# Designing a minibinder for a Fur family regulator

Our target was a Fur family transcriptional regulator from Blastopirellula.

Target sequence: MTQQNRRPIIERILLTPARLAQLMERSKVRVTEARMDVLACLVAASRPLTHHEIAALLPQYDASTIFRGLTEFAASNIVWRIETGETDRFFEIADFRFDGESAPRHPHFYCVKCGELRCLRDVSLEQSVSILLGISDIKPTDLLVKGLCLCCRHDAP

Starting binder: GRELTPEEIRREAREKLLRYMEEVREAKRSGKNEKEFEQAAIKLFLFYLYLNRQFKKRGIPPFSEEFFQEAKRVVFGDN

The two are predicted to dock like this:
Amino acid sequence: MTQQNRRPIIERILLTPARLAQLMERSKVRVTEARMDVLACLVAASRPLTHHEIAALLPQYDASTIFRGLTEFAASNIVWRIETGETDRFFEIADFRFDGESAPRHPHFYCVKCGELRCLRDVSLEQSVSILLGISDIKPTDLLVKGLCLCCRHDAP
Amino acid sequence: GRELTPEEIRREAREKLLRYMEEVREAKRSGKNEKEFEQAAIKLFLFYLYLNRQFKKRGIPPFSEEFFQEAKRVVFGDN
Repeated sequence: MTQQNRRPIIERILLTPARLAQLMERSKVRVTEARMDVLACLVAASRPLTHHEIAALLPQYDASTIFRGLTEFAASNIVWRIETGETDRFFEIADFRFDGESAPRHPHFYCVKCGELRCLRDVSLEQSVSILLGISDIKPTDLLVKGLCLCCRHDAP
Repeated sequence: GRELTPEEIRREAREKLLRYMEEVREAKRSGKNEKEFEQAAIKLFLFYLYLNRQFKKRGIPPFSEEFFQEAKRVVFGDN
């Protein structure tokens, strides 16, 4: 897969109304039009989106409706919520296993100056933690690297 | 004037969907702005979901599987 990724298996599977509804029903999330549309944005985008970006794409729904859908999806592990420690919160389609357990999410990089969030899809979360910590008896769930992207590094003296 | 028949509604919806697909193709072909392509792709799928809901409410048959597969190829297909 290239850095940007683009064709995760779930995106190809979930594009029909029936498949999106089935995902929600299996995860015990009530199917609504707003939730279908929120999920479709995340599937089609191929990158994490903020709730503000989703709200801009769906002006027919108020922001609270969109936020409730994202919160429900995160609680049900349909969506990963990526916390950056800043005002931006990002949401990304989770990878599902047929047994109902979420796979570990891939690591992310966040630029503290411009707010860019990148998926590090070619990096193993478990190997990164094992190499850095020297410990194989933990099960990591998240890794976020914060710093400056190339463009923002150029602005530093 | 008059109310459109189910067939006329379906035809107009098909034309709009084809225009959305062309917008995605144009954005993909230009290759200059990933955000533009992304927004066009999202709008295509949102419009497809909207049509499915409207057709269901009116009892209008959905578009063929071939048409849906073309939309998927436009967005997810290789260059």

Every structure and outcome here is a model's prediction, and none has been tested experimentally.

## 1. Binder positions 38 and 52

We began with E to K at position 38 and N to A at position 52, which were predicted to fall far behind the starting binder, our first baseline. The model found no convincing placement. On helix 2, E38 had formed a salt bridge with target R47, and N52 had touched target P17. Lysine probably repelled that arginine, though either swap could have been responsible.

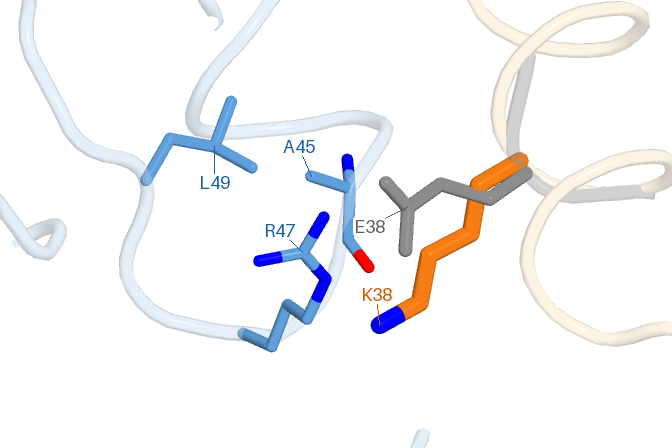
E to K at position 38, overlaid on the earlier pose near target A45, R47 and L49, with the old side chain gray, the new one orange and target residues blue. The close-ups each come from a single predicted structure, whose polar contacts are dashed; the description keeps to bonds found in a majority of the models.

## 2. Binder position 49

For L to F at position 49, the model indicated improved binding. Leucine on helix 2 had rested against target P17, L20 and M36, and phenylalanine added A40. The pose shifted and binder E38 and I42 lost some packing, but the larger ring apparently filled this hydrophobic patch better. This became the baseline.

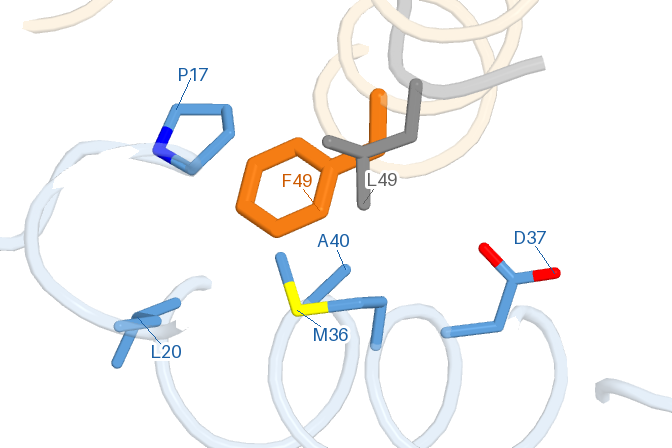
L to F at position 49, with target P17, L20, M36, D37 and A40.

## 3. Binder positions 53 and 72

Next came R to E at position 53 and K to L at position 72, and the predicted consequence was a large loss. No reliable pose emerged. R53 had lain against target E33 and paired with D37, so glutamate plausibly brought acid against acid. On helix 3, leucine also could not replace the hydrogen bond from K72 to the backbone of target I13.

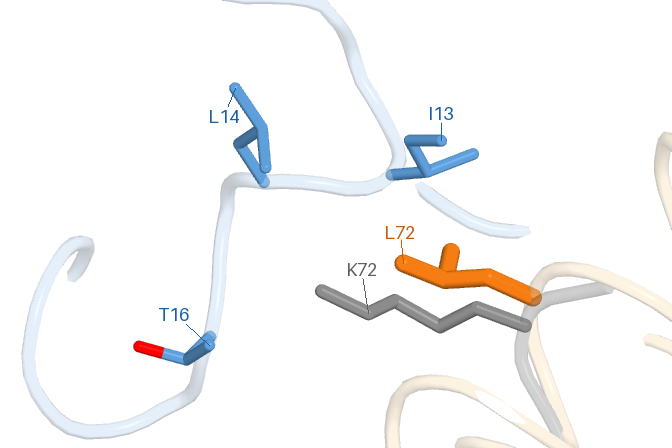
K to L at position 72, overlaid on the earlier pose near target I13, L14 and T16.

## 4. Binder positions 61 and 63

With P to E at position 61 and F to L at position 63, computed binding was about as strong as in the baseline. Neither loop position held steady contact with the target, before or after. A salt bridge between binder K57 and target E33 disappeared at little apparent cost. We kept the baseline.

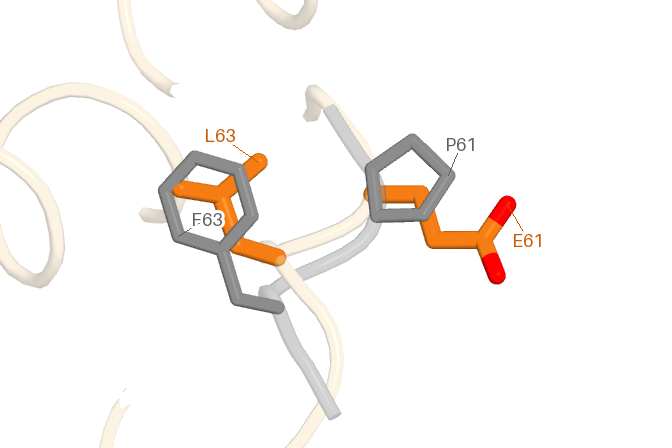
P to E at position 61 and F to L at position 63, with no target residue close enough to draw.

## 5. Binder positions 46 and 72

Once we swapped L to W at position 46 and K to Y at position 72, the predicted interaction was badly undermined. L46 had nestled against target D37, C41 and L58. Tryptophan gained a hydrogen bond to D37 but lost the other two, perhaps because it was too bulky. Tyrosine, meanwhile, left target I13 for R12 and V43, so the blame could be shared.

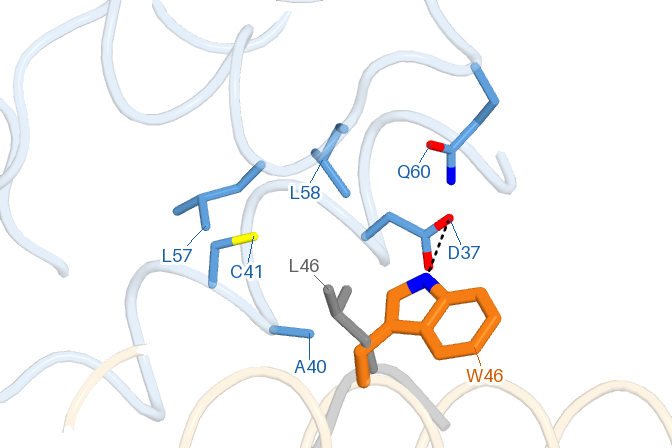
L to W at position 46, with target D37, A40, C41, L57, L58 and Q60.

## 6. Binder positions 53 and 57

The design with R to N at position 53 and K to Q at position 57 was expected to come out behind the baseline. Both salt bridges, to target D37 and E33, vanished. The binder settled in a different pose, with N53 against target I93 and Q57 grazing target R121. That suggested the positive charges had helped anchor helix 2.

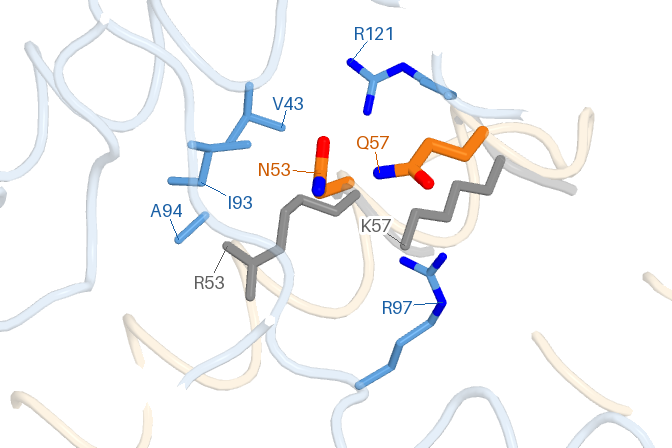
R to N at position 53 and K to Q at position 57, with the old binder overlaid on the new pose near target V43, I93, A94, R97 and R121.

## 7. Binder positions 42 and 49

For I to V at position 42 and F to S at position 49, the model reported severely impaired binding. Small, polar serine held none of the ring's contacts. The pose shifted, and position 42 traded target C41 for I13 and A44 while keeping L57. Emptying the hydrophobic patch seemed the likelier cause.

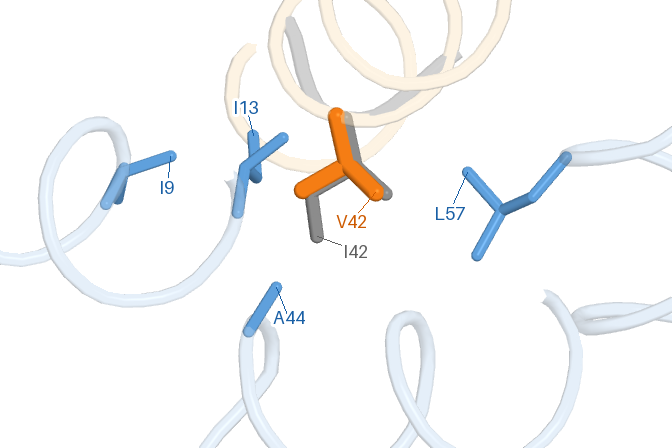
I to V at position 42, with the old binder overlaid on the new pose near target I9, I13, A44 and L57.

## 8. Binder positions 18 and 39

Swapping L to K at position 18 and Q to D at position 39 brought a large predicted loss. The model could not place the binder with confidence. Neither original residue had touched the target steadily, so contacts didn't explain this. A charge at position 18 may have disturbed the binder's own fold around helix 1.

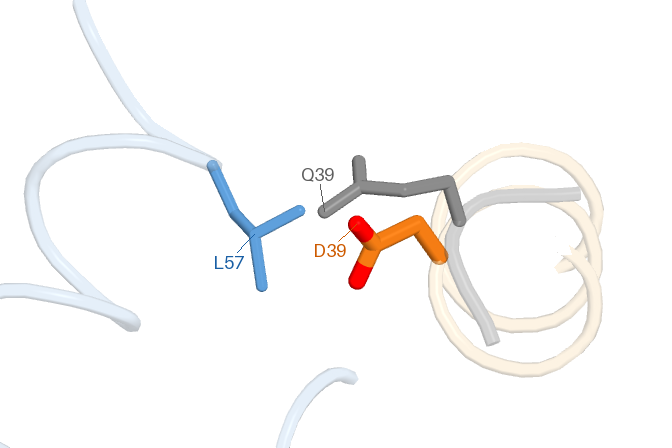
Q to D at position 39, with target L57.

## 9. Binder positions 45 and 68

With F to Y at position 45 and F to Y at position 68, modelled binding was stronger than in the baseline. Y45 kept the ring's packing against target V43 and A44, while Y68, on helix 3, let go of target T16. These contacts offered no clear reason for the gain. We carried both swaps into the new baseline.

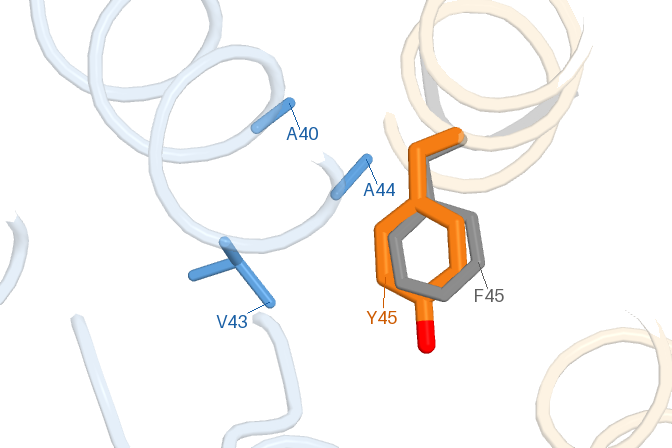
F to Y at position 45, with target A40, V43 and A44.

## 10. Binder positions 49 and 67

After F to V at position 49 and F to E at position 67, the computed interaction was greatly weakened. Valine only brushed the patch that phenylalanine had filled. The pose shifted, and binder K72 and F76 lost their packing on target I13. Position 67 had no steady target contact either way.

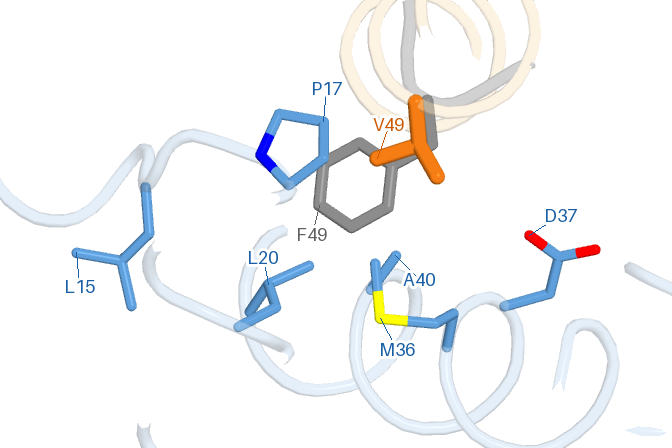
F to V at position 49, with target L15, P17, L20, M36, D37 and A40.

## 11. Binder positions 49 and 56

Pairing F to V at position 49 with K to A at position 56 was predicted to leave the design well behind the baseline. Of the ring's four target partners, valine kept only P17, and the pose moved again. Position 56 stayed clear of the interface, which pointed toward the valine.

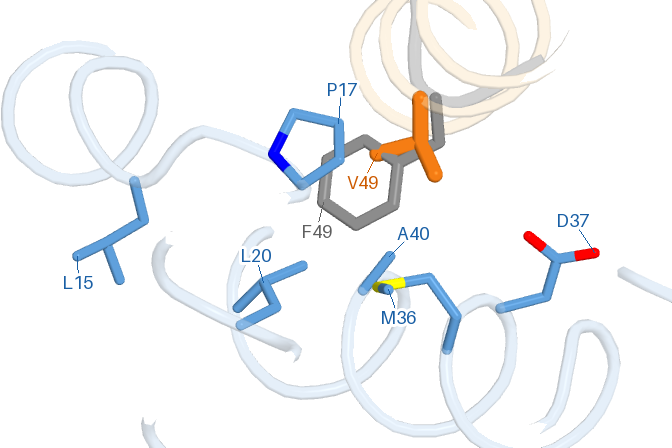
F to V at position 49, shown among target L15, P17, L20, M36, D37 and A40.

## 12. Binder positions 35 and 49

For K to R at position 35 with F to V at position 49, the model gave much poorer binding. R35 formed a salt bridge with target E53, though it also approached the like-charged target R47. Valine again held only target P17. Having fared badly with three different partner swaps, it was probably too short for this patch.

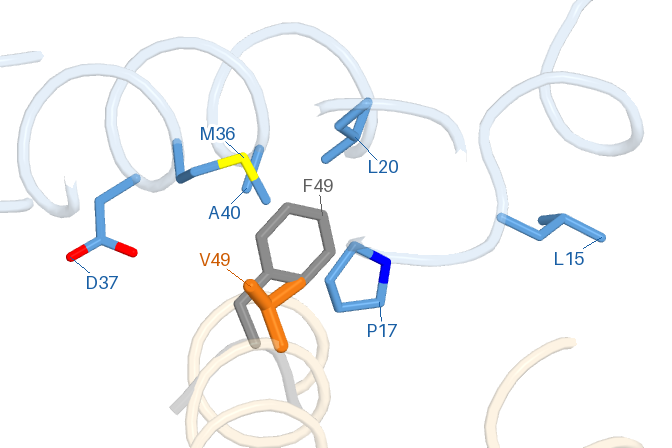
F to V at position 49, beside target L15, P17, L20, M36, D37 and A40.

## 13. Binder positions 38 and 41

The predicted effect of E to K at position 38 and A to L at position 41 was a large loss. As with the earlier K38 design, no dependable pose appeared, consistent with target R47 favoring an acidic partner. A41 had only skimmed target A44, but leucine might also have crowded that spot.

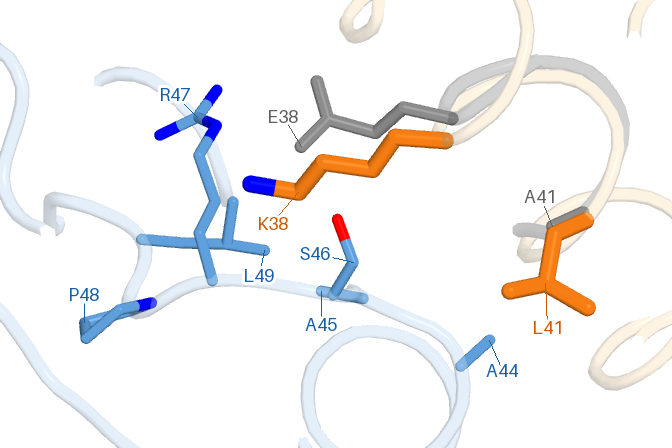
E to K at position 38 and A to L at position 41, overlaid on the earlier pose near target A44, A45, S46, R47, P48 and L49.

## 14. Binder positions 35 and 72

With K to R at position 35 and K to A at position 72, predicted binding was stronger than in the baseline. Alanine still touched target I13 but gave up the backbone hydrogen bond, and R35 sat near the positive target R47. Neither change obviously explained the gain, although a small residue may have let helix 3 sit more comfortably. Both entered the baseline.

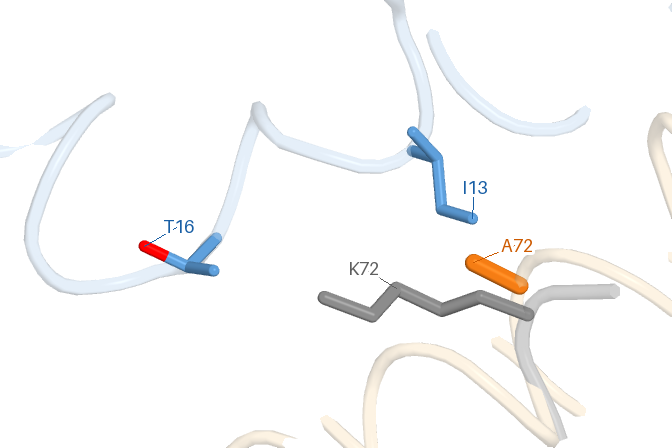
K to A at position 72, with target I13 and T16.

## 15. Binder positions 41 and 52

Once A to F at position 41 and N to Q at position 52 were made, the modelled interaction was sharply undermined. F41 pressed against target A44, and Q52 kept target P17. Despite some new contacts, binder I42, K57 and R73 lost target C41, E33 and I13, respectively. The added bulk may have unsettled the neighboring fit.

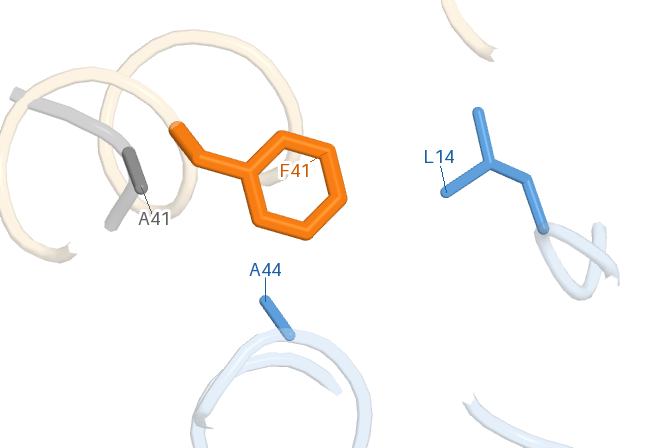
A to F at position 41, with target L14 and A44.

## 16. Binder positions 46 and 76

The design with L to M at position 46 and F to G at position 76 was expected to trail the baseline by a wide margin. Methionine kept target D37 and L58 but lost C41. F76 had leaned on target R12 and V43, whereas glycine merely grazed I9. Either loss of packing could have mattered, and glycine also tends to loosen helices.

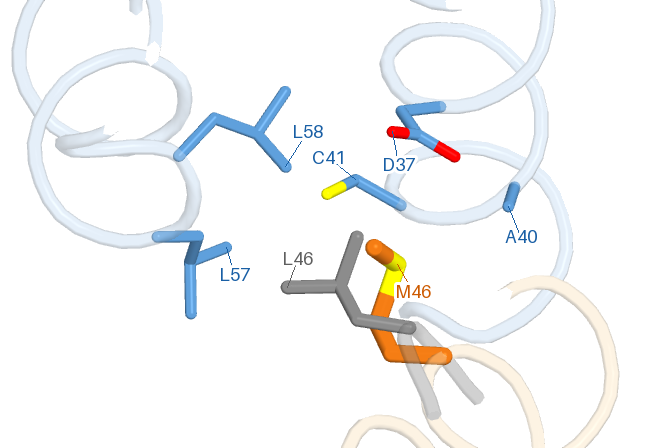
L to M at position 46, with target D37, A40, C41, L57 and L58.

## What the predictions favored

Design 14 was the best overall, with a confidently modelled interface and predicted binding far better than at the start. It carried R35, Y45, F49, Y68 and A72.

Final binder: GRELTPEEIRREAREKLLRYMEEVREAKRSGKNEREFEQAAIKLYLFYFYLNRQFKKRGIPPFSEEFYQEAARVVFGDN

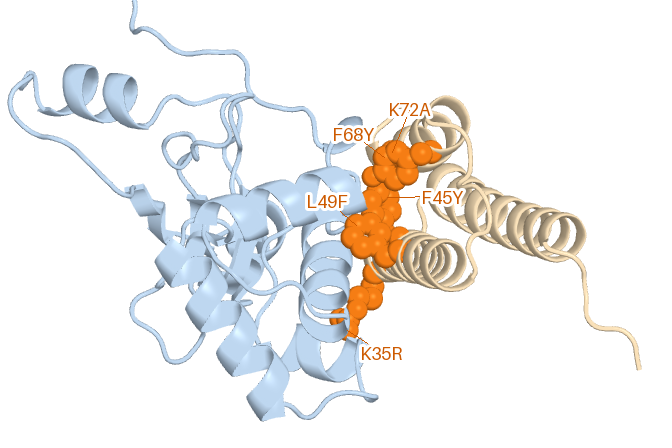
The whole final complex, with the target pale blue, the binder pale orange and side chains that differ from the start as orange spheres.

So what did this target want? The predictions favored a hydrophobic face on binder helix 2. The clearest evidence was for a large aromatic residue at position 49, covering target P17, L20, M36 and A40, since that was the only swap tested alone. Beside it, the best design kept branched aliphatic residues, I42 and L46, against target C41, L57 and L58, and the Y45 ring against target V43 and A44.

Complementary charges flanked that face: an acid at binder position 38 for target R47, and bases at 53 and 57 for target D37 and E33. On helix 3, the favored arrangement put a small residue at 72 against target I13 and a ring at 76 against target R12 and V43.

The things to avoid, on the evidence of paired swaps, were reversing or removing those charges, shrinking positions 49 or 76, replacing L46, and adding bulk at 41.